The binder covers a patch of an Entamoeba RWD domain-containing protein made of a helix with exposed hydrophobic side chains, a short stretch of strand and an acidic loop. It is a nanobody (VHH), meeting this surface with its three CDR loops and part of its framework.

Target sequence: MSVKKPRFAVLLEDCENGQHGNLTFVSYFLQNEDDTSLSNWNGEFLFKDGSSLSFTVKCPEQYPAEVPEVTFKKVPRCTSKIQFNRNTISPVCQICKDWLNIDYNKRNLDALFTLIHDNLK

Starting binder: QVQLVESGGGLVQAGGSLRLSCVVSGSTFGVLVMGWYRQAPGKQRELVAAIYSDDRTDYVDSVKGRFTISKDNAKKTVYLQMNSLKPEDTADYFCNLFLRRSLNHFVWGQGTQVTVSS

Folding the sequences together gives this model.
């Protein structure tokens, strides 16, 4: 097993991935471009009908050992694998457990948004 | 257009020291993070150290206490002081800027080779 990436390395990778736009169904970027914590993000899921769904992300101090907090502007239609506390994805839902089962060094925002996207209706 | 040129690499005996420099040409307005990465043959590029616009620094565990990242804003230069070098530090070293105001938010240099002999 390779050495676990430290939090700051994963967040810098997230910055690079968000910039490159590797995922066609989501766009995400830092809320404040001067925020050196790299921890607070805005994003949008992009749907084929041209609609979008806005959300925010807060990466906790223990990221990626703990799942990021994802809060939607409006609660979307989704499978039972996603559960909400108000507008925030519950950290105990199945997609959060699935994300935590990803190899530690492959846990990132792209992986989380892929799991979320696969469960949006 | 922002460009990065690394220098200071070379061949050094284990236990020795090298100082890498990364000179930035073009505007450095909006730089949030400056970093050093390395890539050994057949391996993925990995982060080594980062320095932020607020002068905080971060290091991966394998280099903590041996490497120091610093910057000189007047010279538009980022440094990596590498002490107590080990054969495992052998790699191409790349500097990188994260620019929040540019269409290309991440800018990479072409690298400088460091070889540590046992």
């Amino acid at each position: 097993m390779s050495v676990k990436k430290p939090r700051f390395a994963v967040l810098l990778e997230d910055c690079e991935n968000g910039q490159h736009g590797n995922l066609t169904f989501v766009s995400y970027f830092l809320q404040n471009e001067d925020d050196t914590s790299l921890s607070n993000w805005n994003g949008e899921f992009l749907f084929k009908d041209g609609s979008s769904l806005s959300f925010t992300v807060k990466c906790p101090e223990q990221y990626p050992a703990e799942v990021p907090e994802v809060t939607f502007k409006k609660v979307p239609r989704c499978t039972s694998k996603i559960q909400f506390n108000r507008n925030t994805i519950s950290p105990v839902c199945q997609i959060c457990k699935d994300w935590l089962n990803i190899d530690y060094n492959k846990r990132n925002l792209d992986a989380l948004f892929t799991l979320i996207h696969d469960n949006l209706k | 257009q922002v460009q990065l040129v690394e220098s200071g690499g070379g061949l050094v005996q284990a236990g020795g020291s090298l100082r890498l420099s990364c000179v930035v040409s073009g505007s450095t307005f909006g730089v949030l993070v400056m970093g050093w990465y390395r890539q050994a043959p057949g391996k993925q590029r990995e982060l080594v150290a980062a320095i932020y616009s607020d002068d905080r620094t971060d290091y991966v565990d394998s280099v903590k206490g041996r490497f120091t990242i610093s910057k000189d804003n007047a010279k538009k230069t980022v440094y990596l002081q590498m002490n107590s070098l080990k054969p495992e530090d052998t790699a191409d070293y790349f500097c990188n800027l994260f620019l929040r105001r540019s269409l290309n938010h991440f800018v990479w240099g072409q690298g400088t080779q460091v070889t540590v002999s046992s």

All structures and binding outcomes here are computed predictions, with no laboratory measurement behind them. Residues are numbered sequentially along each chain, not by an antibody scheme.

At the outset, the binder's framework lies against target Phe8, Ala9 and Leu12, CDR1 and CDR2 surround target Thr36, and CDR3 reaches target Cys15, Glu16, Gln19 and Glu33. Each trial mutates the current lead, the best binder so far.

## Trial 1: p.Arg101Gly

Binder Arg101, in CDR3, has no lasting contact with the target. With glycine in its place, predicted binding is essentially unchanged, and the mutation is not kept. The backbones of binder Gly101 and Phe106 gain hydrogen bonds to target Glu33 and Gln19, respectively, but glycine's flexibility may offset their benefit.

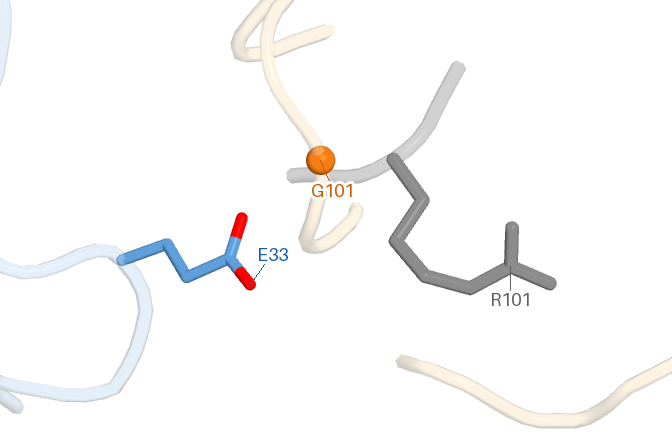
The p.Arg101Gly site beside target Glu33, with the old residue in gray, the new in orange and the target in blue. In every panel, a dashed line is a polar contact in that particular model; the text counts only contacts that most of the models share.

## Trial 2: p.Phe98Leu

In CDR3, Phe98 rests against Cys15 of the target helix. Predicted affinity increases with leucine, and this variant becomes the current lead. Leu98 keeps the same contact, so the reason is not obvious; a smaller hydrophobic group may fit more easily in this setting.

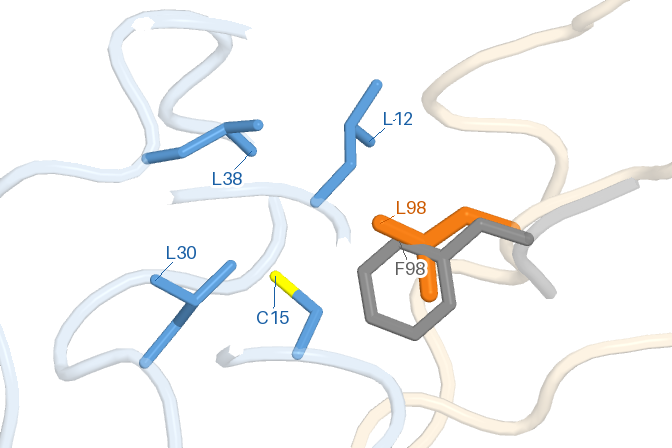
The p.Phe98Leu mutation among target Leu12, Cys15, Leu30 and Leu38.

## Trial 3: p.Leu98Asn

The new Leu98, touching target Cys15, is exchanged for a polar residue of similar size. The variant ranks lower, so leucine stays. Asn98 hydrogen-bonds to target Gln19 but leaves Cys15, suggesting that nonpolar packing is worth more here than the added bond.

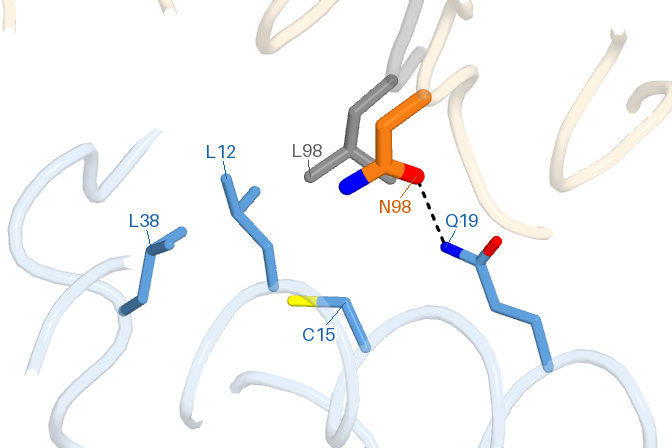
The p.Leu98Asn mutation with target Leu12, Cys15, Gln19 and Leu38.

## Trial 4: p.Asp58Phe

Asp58, in CDR2, lies against target Phe8. Phenylalanine here brings a large predicted loss and is discarded. The complex can no longer be modelled reliably, leaving no new contacts to read. Pairing two aromatic rings sounds attractive, but the site may need aspartate's compact shape or charge.

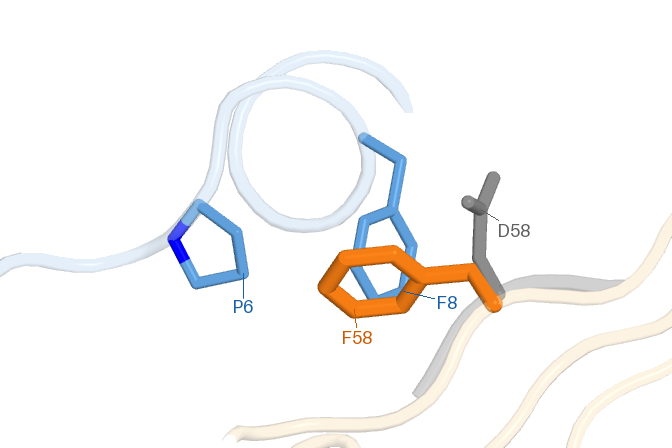
The p.Asp58Phe variant overlaid on the earlier design's pose, near target Pro6 and Phe8.

## Trial 5: p.Leu32Thr, p.Asp58Phe, p.Phe106Tyr

Leu32 in CDR1 touches target Asp34 and Thr36, and binder Asp58 meets target Phe8. Phe106 in CDR3 lies along target Cys15, Glu16 and Gln19, bonding to Gln19 through its backbone. The triple mutant is predicted to bind far worse and is dropped. It has no dependable pose, but p.Asp58Phe does that alone, so the other two mutations cannot be judged.

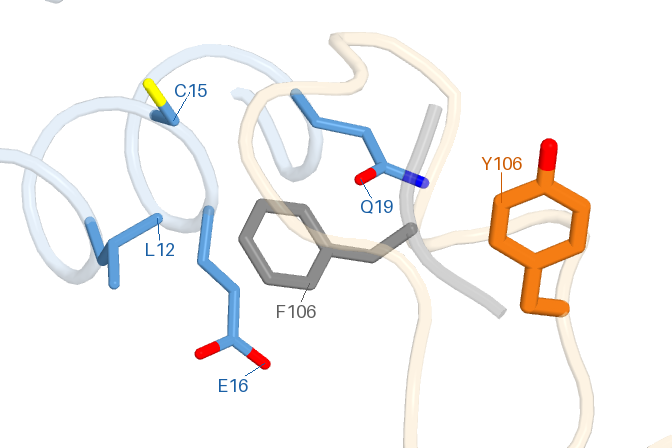
The p.Phe106Tyr mutation, with the variant placed on the earlier pose, beside target Leu12, Cys15, Glu16 and Gln19.

## Trial 6: p.Arg56Met

Arg56 of CDR2 hydrogen-bonds to the backbone of target Thr36. Predicted binding is reduced with methionine, and arginine is retained. Met56 finds no stable partner, although binder His105 now packs against target Gln19. The likely cost is the hydrogen bond, which methionine's side chain cannot donate.

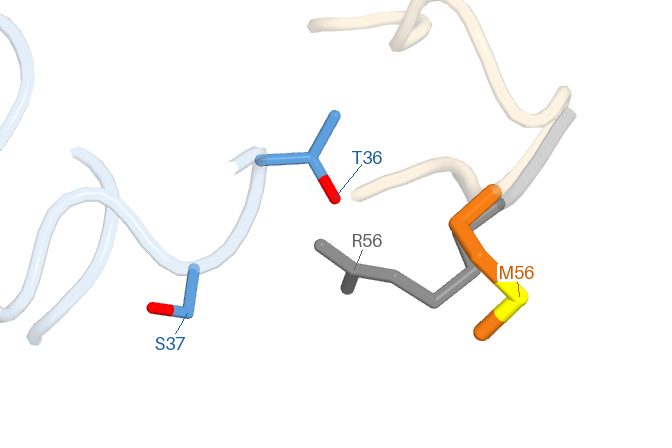
The p.Arg56Met mutation next to target Thr36 and Ser37.

## Trial 7: p.Ser53Val, p.Asp58Asn, p.Leu98Ile

Ser53 in CDR2 grazes target Thr36, while binder Asp58 and Leu98 contact target Phe8 and Cys15, respectively. Predicted affinity decreases, and the current lead stands. All three replacements keep those contacts, but binder Phe106 loses target Cys15. Isoleucine's branching may disturb that packing, or the lost charge at position 58 may matter; the effects cannot be separated.

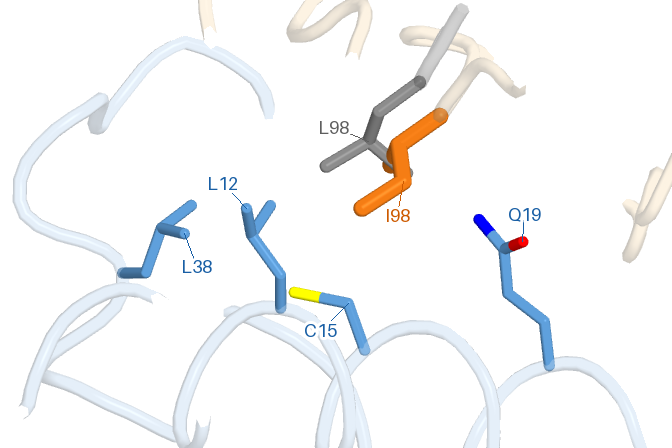
The p.Leu98Ile mutation amid target Leu12, Cys15, Gln19 and Leu38.

## Trial 8: p.Met34Ala, p.Ser102Arg, p.His105Tyr

Met34 in CDR1 makes no sustained target contact. In CDR3, Ser102 brushes target Glu33 and His105 brushes target Gln19. Together the mutations give a predicted gain, and all three enter the current lead. Binder Arg102 bonds to target Glu33 through its backbone, while Ala34 and Tyr105 add no contacts. A positive residue plausibly suits the acidic loop, though no single mutation can take the credit.

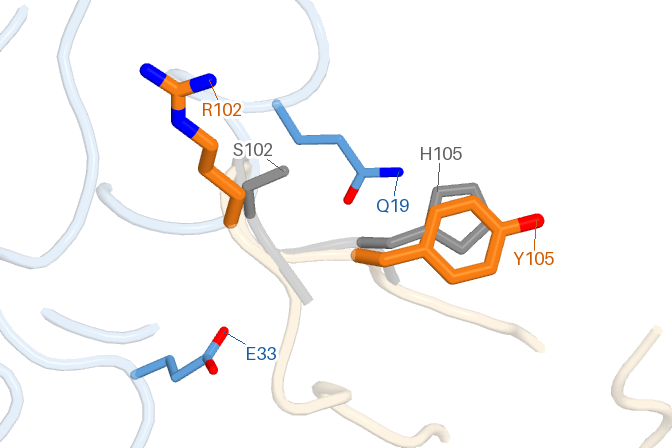
The p.Ser102Arg and p.His105Tyr mutations with target Gln19 and Glu33.

## Trial 9: p.Asp58Asn, p.Asn104Pro

Binder Asp58 sits against target Phe8, and Asn104 of CDR3 against target Leu30. This pair ranks lower and is set aside. Asn58 keeps its contact, but Pro104 only skims target Gln19. Binder Ala50 loses target Phe8 and binder Leu103 loses target Phe29, while binder Arg101 gains target Glu33. Proline may reshape CDR3, although both variants carrying Asn58 have now fallen behind.

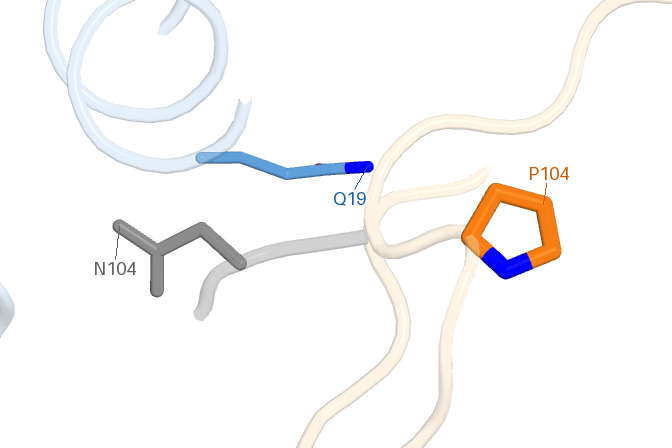
The p.Asn104Pro mutation near target Gln19, with the old binder overlaid on the new pose.

## Trial 10: p.Tyr105Phe

Binder Tyr105 makes only glancing contact with target Gln19. Removing its hydroxyl leaves predicted binding about the same, so tyrosine remains. Phe105 packs more fully against Gln19, suggesting that neither the hydroxyl nor this extra packing matters much.

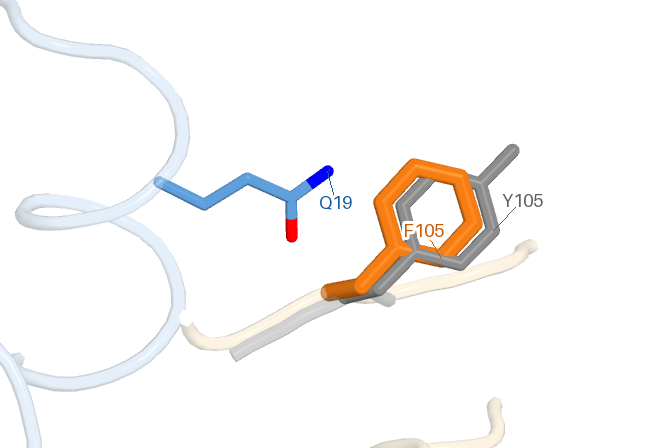
The p.Tyr105Phe mutation beside target Gln19.

## Trial 11: p.Tyr52Arg, p.Tyr59Gln, p.Leu98Met

In CDR2, Tyr52 leans on target Thr36 and Tyr59 just reaches target Phe8; binder Leu98 contacts target Cys15. Predicted affinity decreases sharply, and none is kept. Arg52 touches target Phe8 and Thr36 and bonds to the Thr36 backbone, Gln59 has no steady partner, and Met98 still meets Cys15. Binder Leu103 and Asn104 lose target Phe29 and Leu30. Losing those strand contacts or either tyrosine may outweigh arginine's additions.

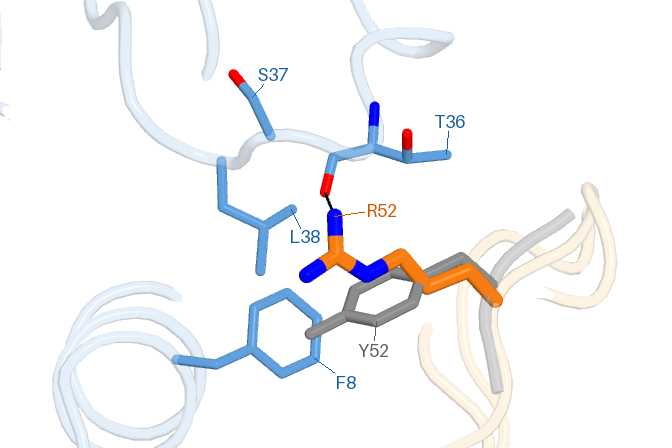
The p.Tyr52Arg mutation among target Phe8, Thr36, Ser37 and Leu38.

## Trial 12: p.Asp58Thr, p.Arg100Pro, p.Phe106Leu

Binder Asp58 contacts target Phe8. Arg100 in CDR3 touches target Glu33 and forms a salt bridge with target Asp34. Binder Phe106 covers target Leu12, Cys15 and Glu16, with a backbone bond to Gln19. The variant ranks far lower and is rejected. No trustworthy pose emerges. Proline cannot make the salt bridge and leucine offers the helix less surface, but any of the three mutations could be responsible.

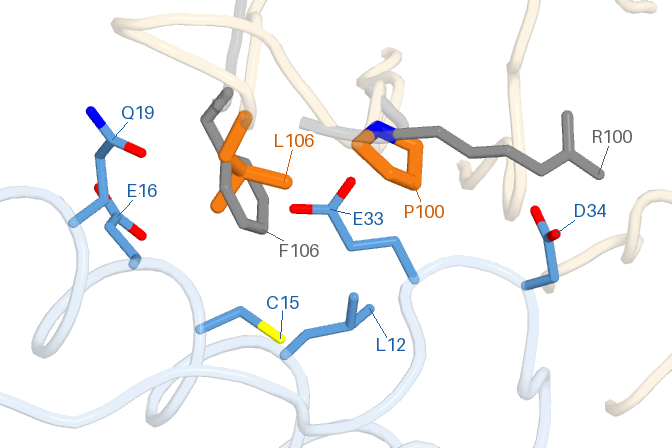
The p.Phe106Leu and p.Arg100Pro mutations with target Leu12, Cys15, Glu16, Gln19, Glu33 and Asp34.

## Trial 13: p.Tyr52Phe

Binder Tyr52, resting on target Thr36, has only its hydroxyl removed. Predicted binding is greatly reduced, so tyrosine stays. Phe52 still touches Thr36 and adds target Leu38, while binder Asn104 loses target Leu30. These contacts do not explain so large a drop. The hydroxyl appears important, perhaps because it suits the polar surroundings of the target loop.

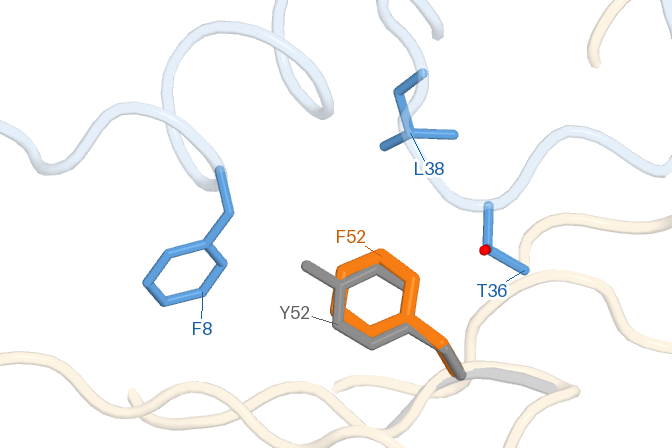
The p.Tyr52Phe mutation near target Phe8, Thr36 and Leu38.

## Trial 14: p.Asp58His, p.Arg101Ile

Binder Asp58 adjoins target Phe8, and the backbone of binder Arg101 here bonds to target Glu33. A large predicted loss follows, leaving the current lead in place. His58 keeps the Phe8 contact, whereas Ile101 scarcely reaches Glu33. The missing bond may contribute, and the result again fits a preference for aspartate at position 58.

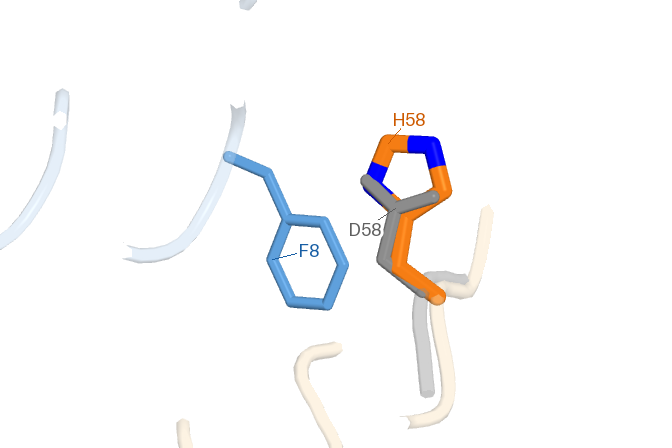
The p.Asp58His mutation beside target Phe8.

## Trial 15: p.Leu32Ile, p.Tyr52Ala, p.Asp58Gly

Binder Leu32 contacts target Asp34 and Thr36, binder Tyr52 also meets Thr36, and binder Asp58 meets target Phe8. This combination is predicted to bind much worse and is not carried forward. Its placement on the target is uncertain. Stripping side chains from two sensitive CDR2 positions is a likely cause, and the effect of Ile32 is unknown.

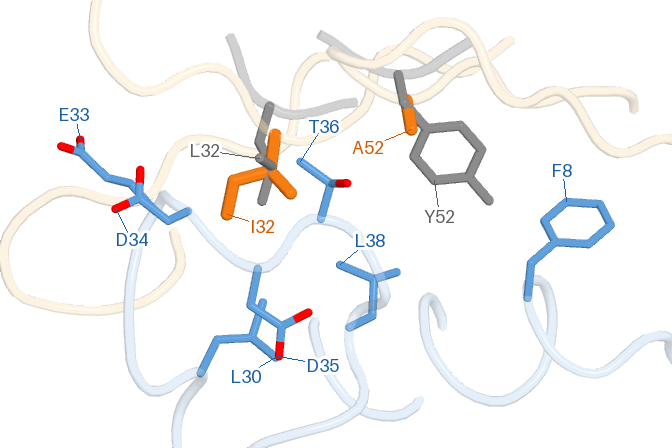
The p.Leu32Ile and p.Tyr52Ala mutations with target Phe8, Leu30, Glu33 through Thr36, and Leu38.

## Trial 16: p.Leu99Met, p.Leu103Pro

Within CDR3, Leu99 has no regular target partner, and Leu103 lies on target Phe29. Predicted binding is improved, and both mutations join the current lead. Met99 still lacks a partner, and Pro103 keeps Phe29. Binder Asn104 leaves target Leu30 to touch target Glu33 and bond to its backbone. Proline restricts backbone motion and may favor this arrangement, though its effect is not isolated from that of Met99.

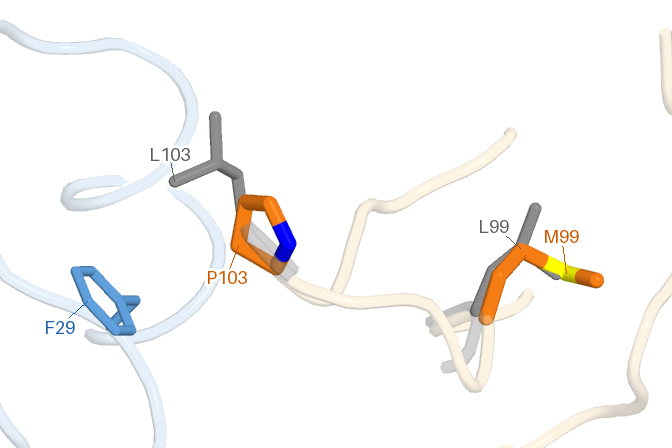
The p.Leu103Pro and p.Leu99Met mutations with target Phe29.

## Trial 17: p.Arg101Gly

Binder Arg101 now only grazes target Glu33. With glycine, predicted affinity increases, and the variant becomes the current lead. The Gly101 backbone bonds to Glu33, while binder Trp108 loses a hydrogen bond to target Glu16. The same mutation made the same bond without benefit in trial 1, so context seems decisive: glycine's backbone freedom may be more useful beside binder Arg102 and Pro103.

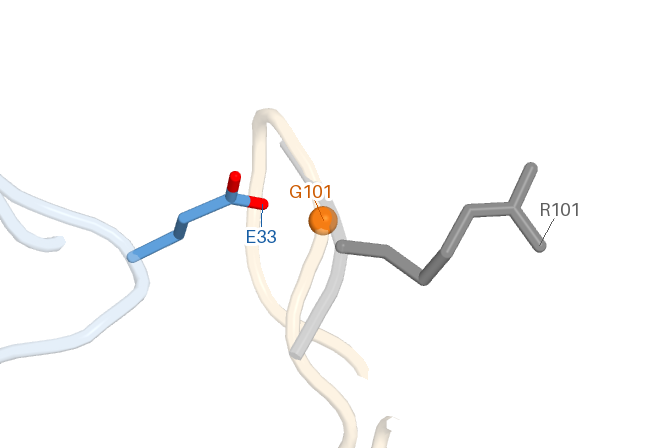
The p.Arg101Gly mutation next to target Glu33.

## Trial 18: p.Leu98Phe

Binder Leu98, against target Cys15, reverts to the starting residue. Predicted binding is roughly unchanged, and leucine is kept. Phe98 touches target Cys15, Leu30 and Leu38. Binder Phe106 gains packing against target Gln19, while binder Asp54 loses packing against target Thr36. These changes may cancel, and leucine's earlier advantage seems to depend on the surrounding sequence.

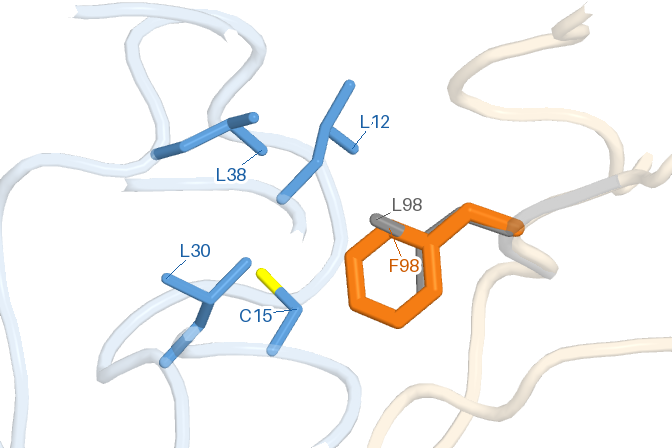
The p.Leu98Phe mutation among target Leu12, Cys15, Leu30 and Leu38.

## What the target wants from a binder

The best design comes from trial 17 and carries p.Met34Ala, p.Phe98Leu, p.Leu99Met, p.Arg101Gly, p.Ser102Arg, p.Leu103Pro and p.His105Tyr. It is predicted to bind far better than the start, with a confidently modelled interface.

Final binder: QVQLVESGGGLVQAGGSLRLSCVVSGSTFGVLVAGWYRQAPGKQRELVAAIYSDDRTDYVDSVKGRFTISKDNAKKTVYLQMNSLKPEDTADYFCNLLMRGRPNYFVWGQGTQVTVSS

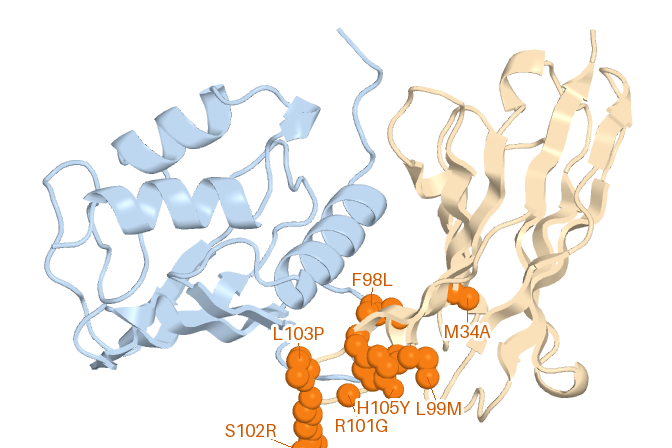
The whole final complex, with the target pale blue, the binder pale orange and side chains that differ from the start as orange spheres.

Along the target helix, the predictions favor hydrophobic cover. Binder position 98 suits leucine against target Cys15, with phenylalanine comparable in the final sequence. Binder Leu47, Ala50 and Phe106 supply further packing, and binder Arg45 forms a salt bridge with target Glu16, though none of these four is tested alone.

Around target Phe8 and Thr36, the predictions favor the original CDR2: tyrosine with its hydroxyl at 52, a hydrogen-bond donor such as arginine at 56, and aspartate at 58. Single mutations support each choice, and every variant lacking Asp58 ranks lower, although most also carry other changes.

At the acidic loop, they favor a CDR3 offering positive charge and hydrogen bonds. Binder Arg100 and Arg102 form salt bridges with target Asp34 and Glu33, respectively, binder Gly101 and Asn104 bond to Glu33, and binder Pro103 covers target Phe29. Among these, only glycine's benefit is isolated, and only in the remodelled loop.

The predictions argue against an aromatic residue at binder position 58, replacing Tyr52, removing the donor at 56 or putting a polar residue such as asparagine at 98. They also caution against judging a mutation by its added contacts, which can accompany a predicted gain, a loss or no change.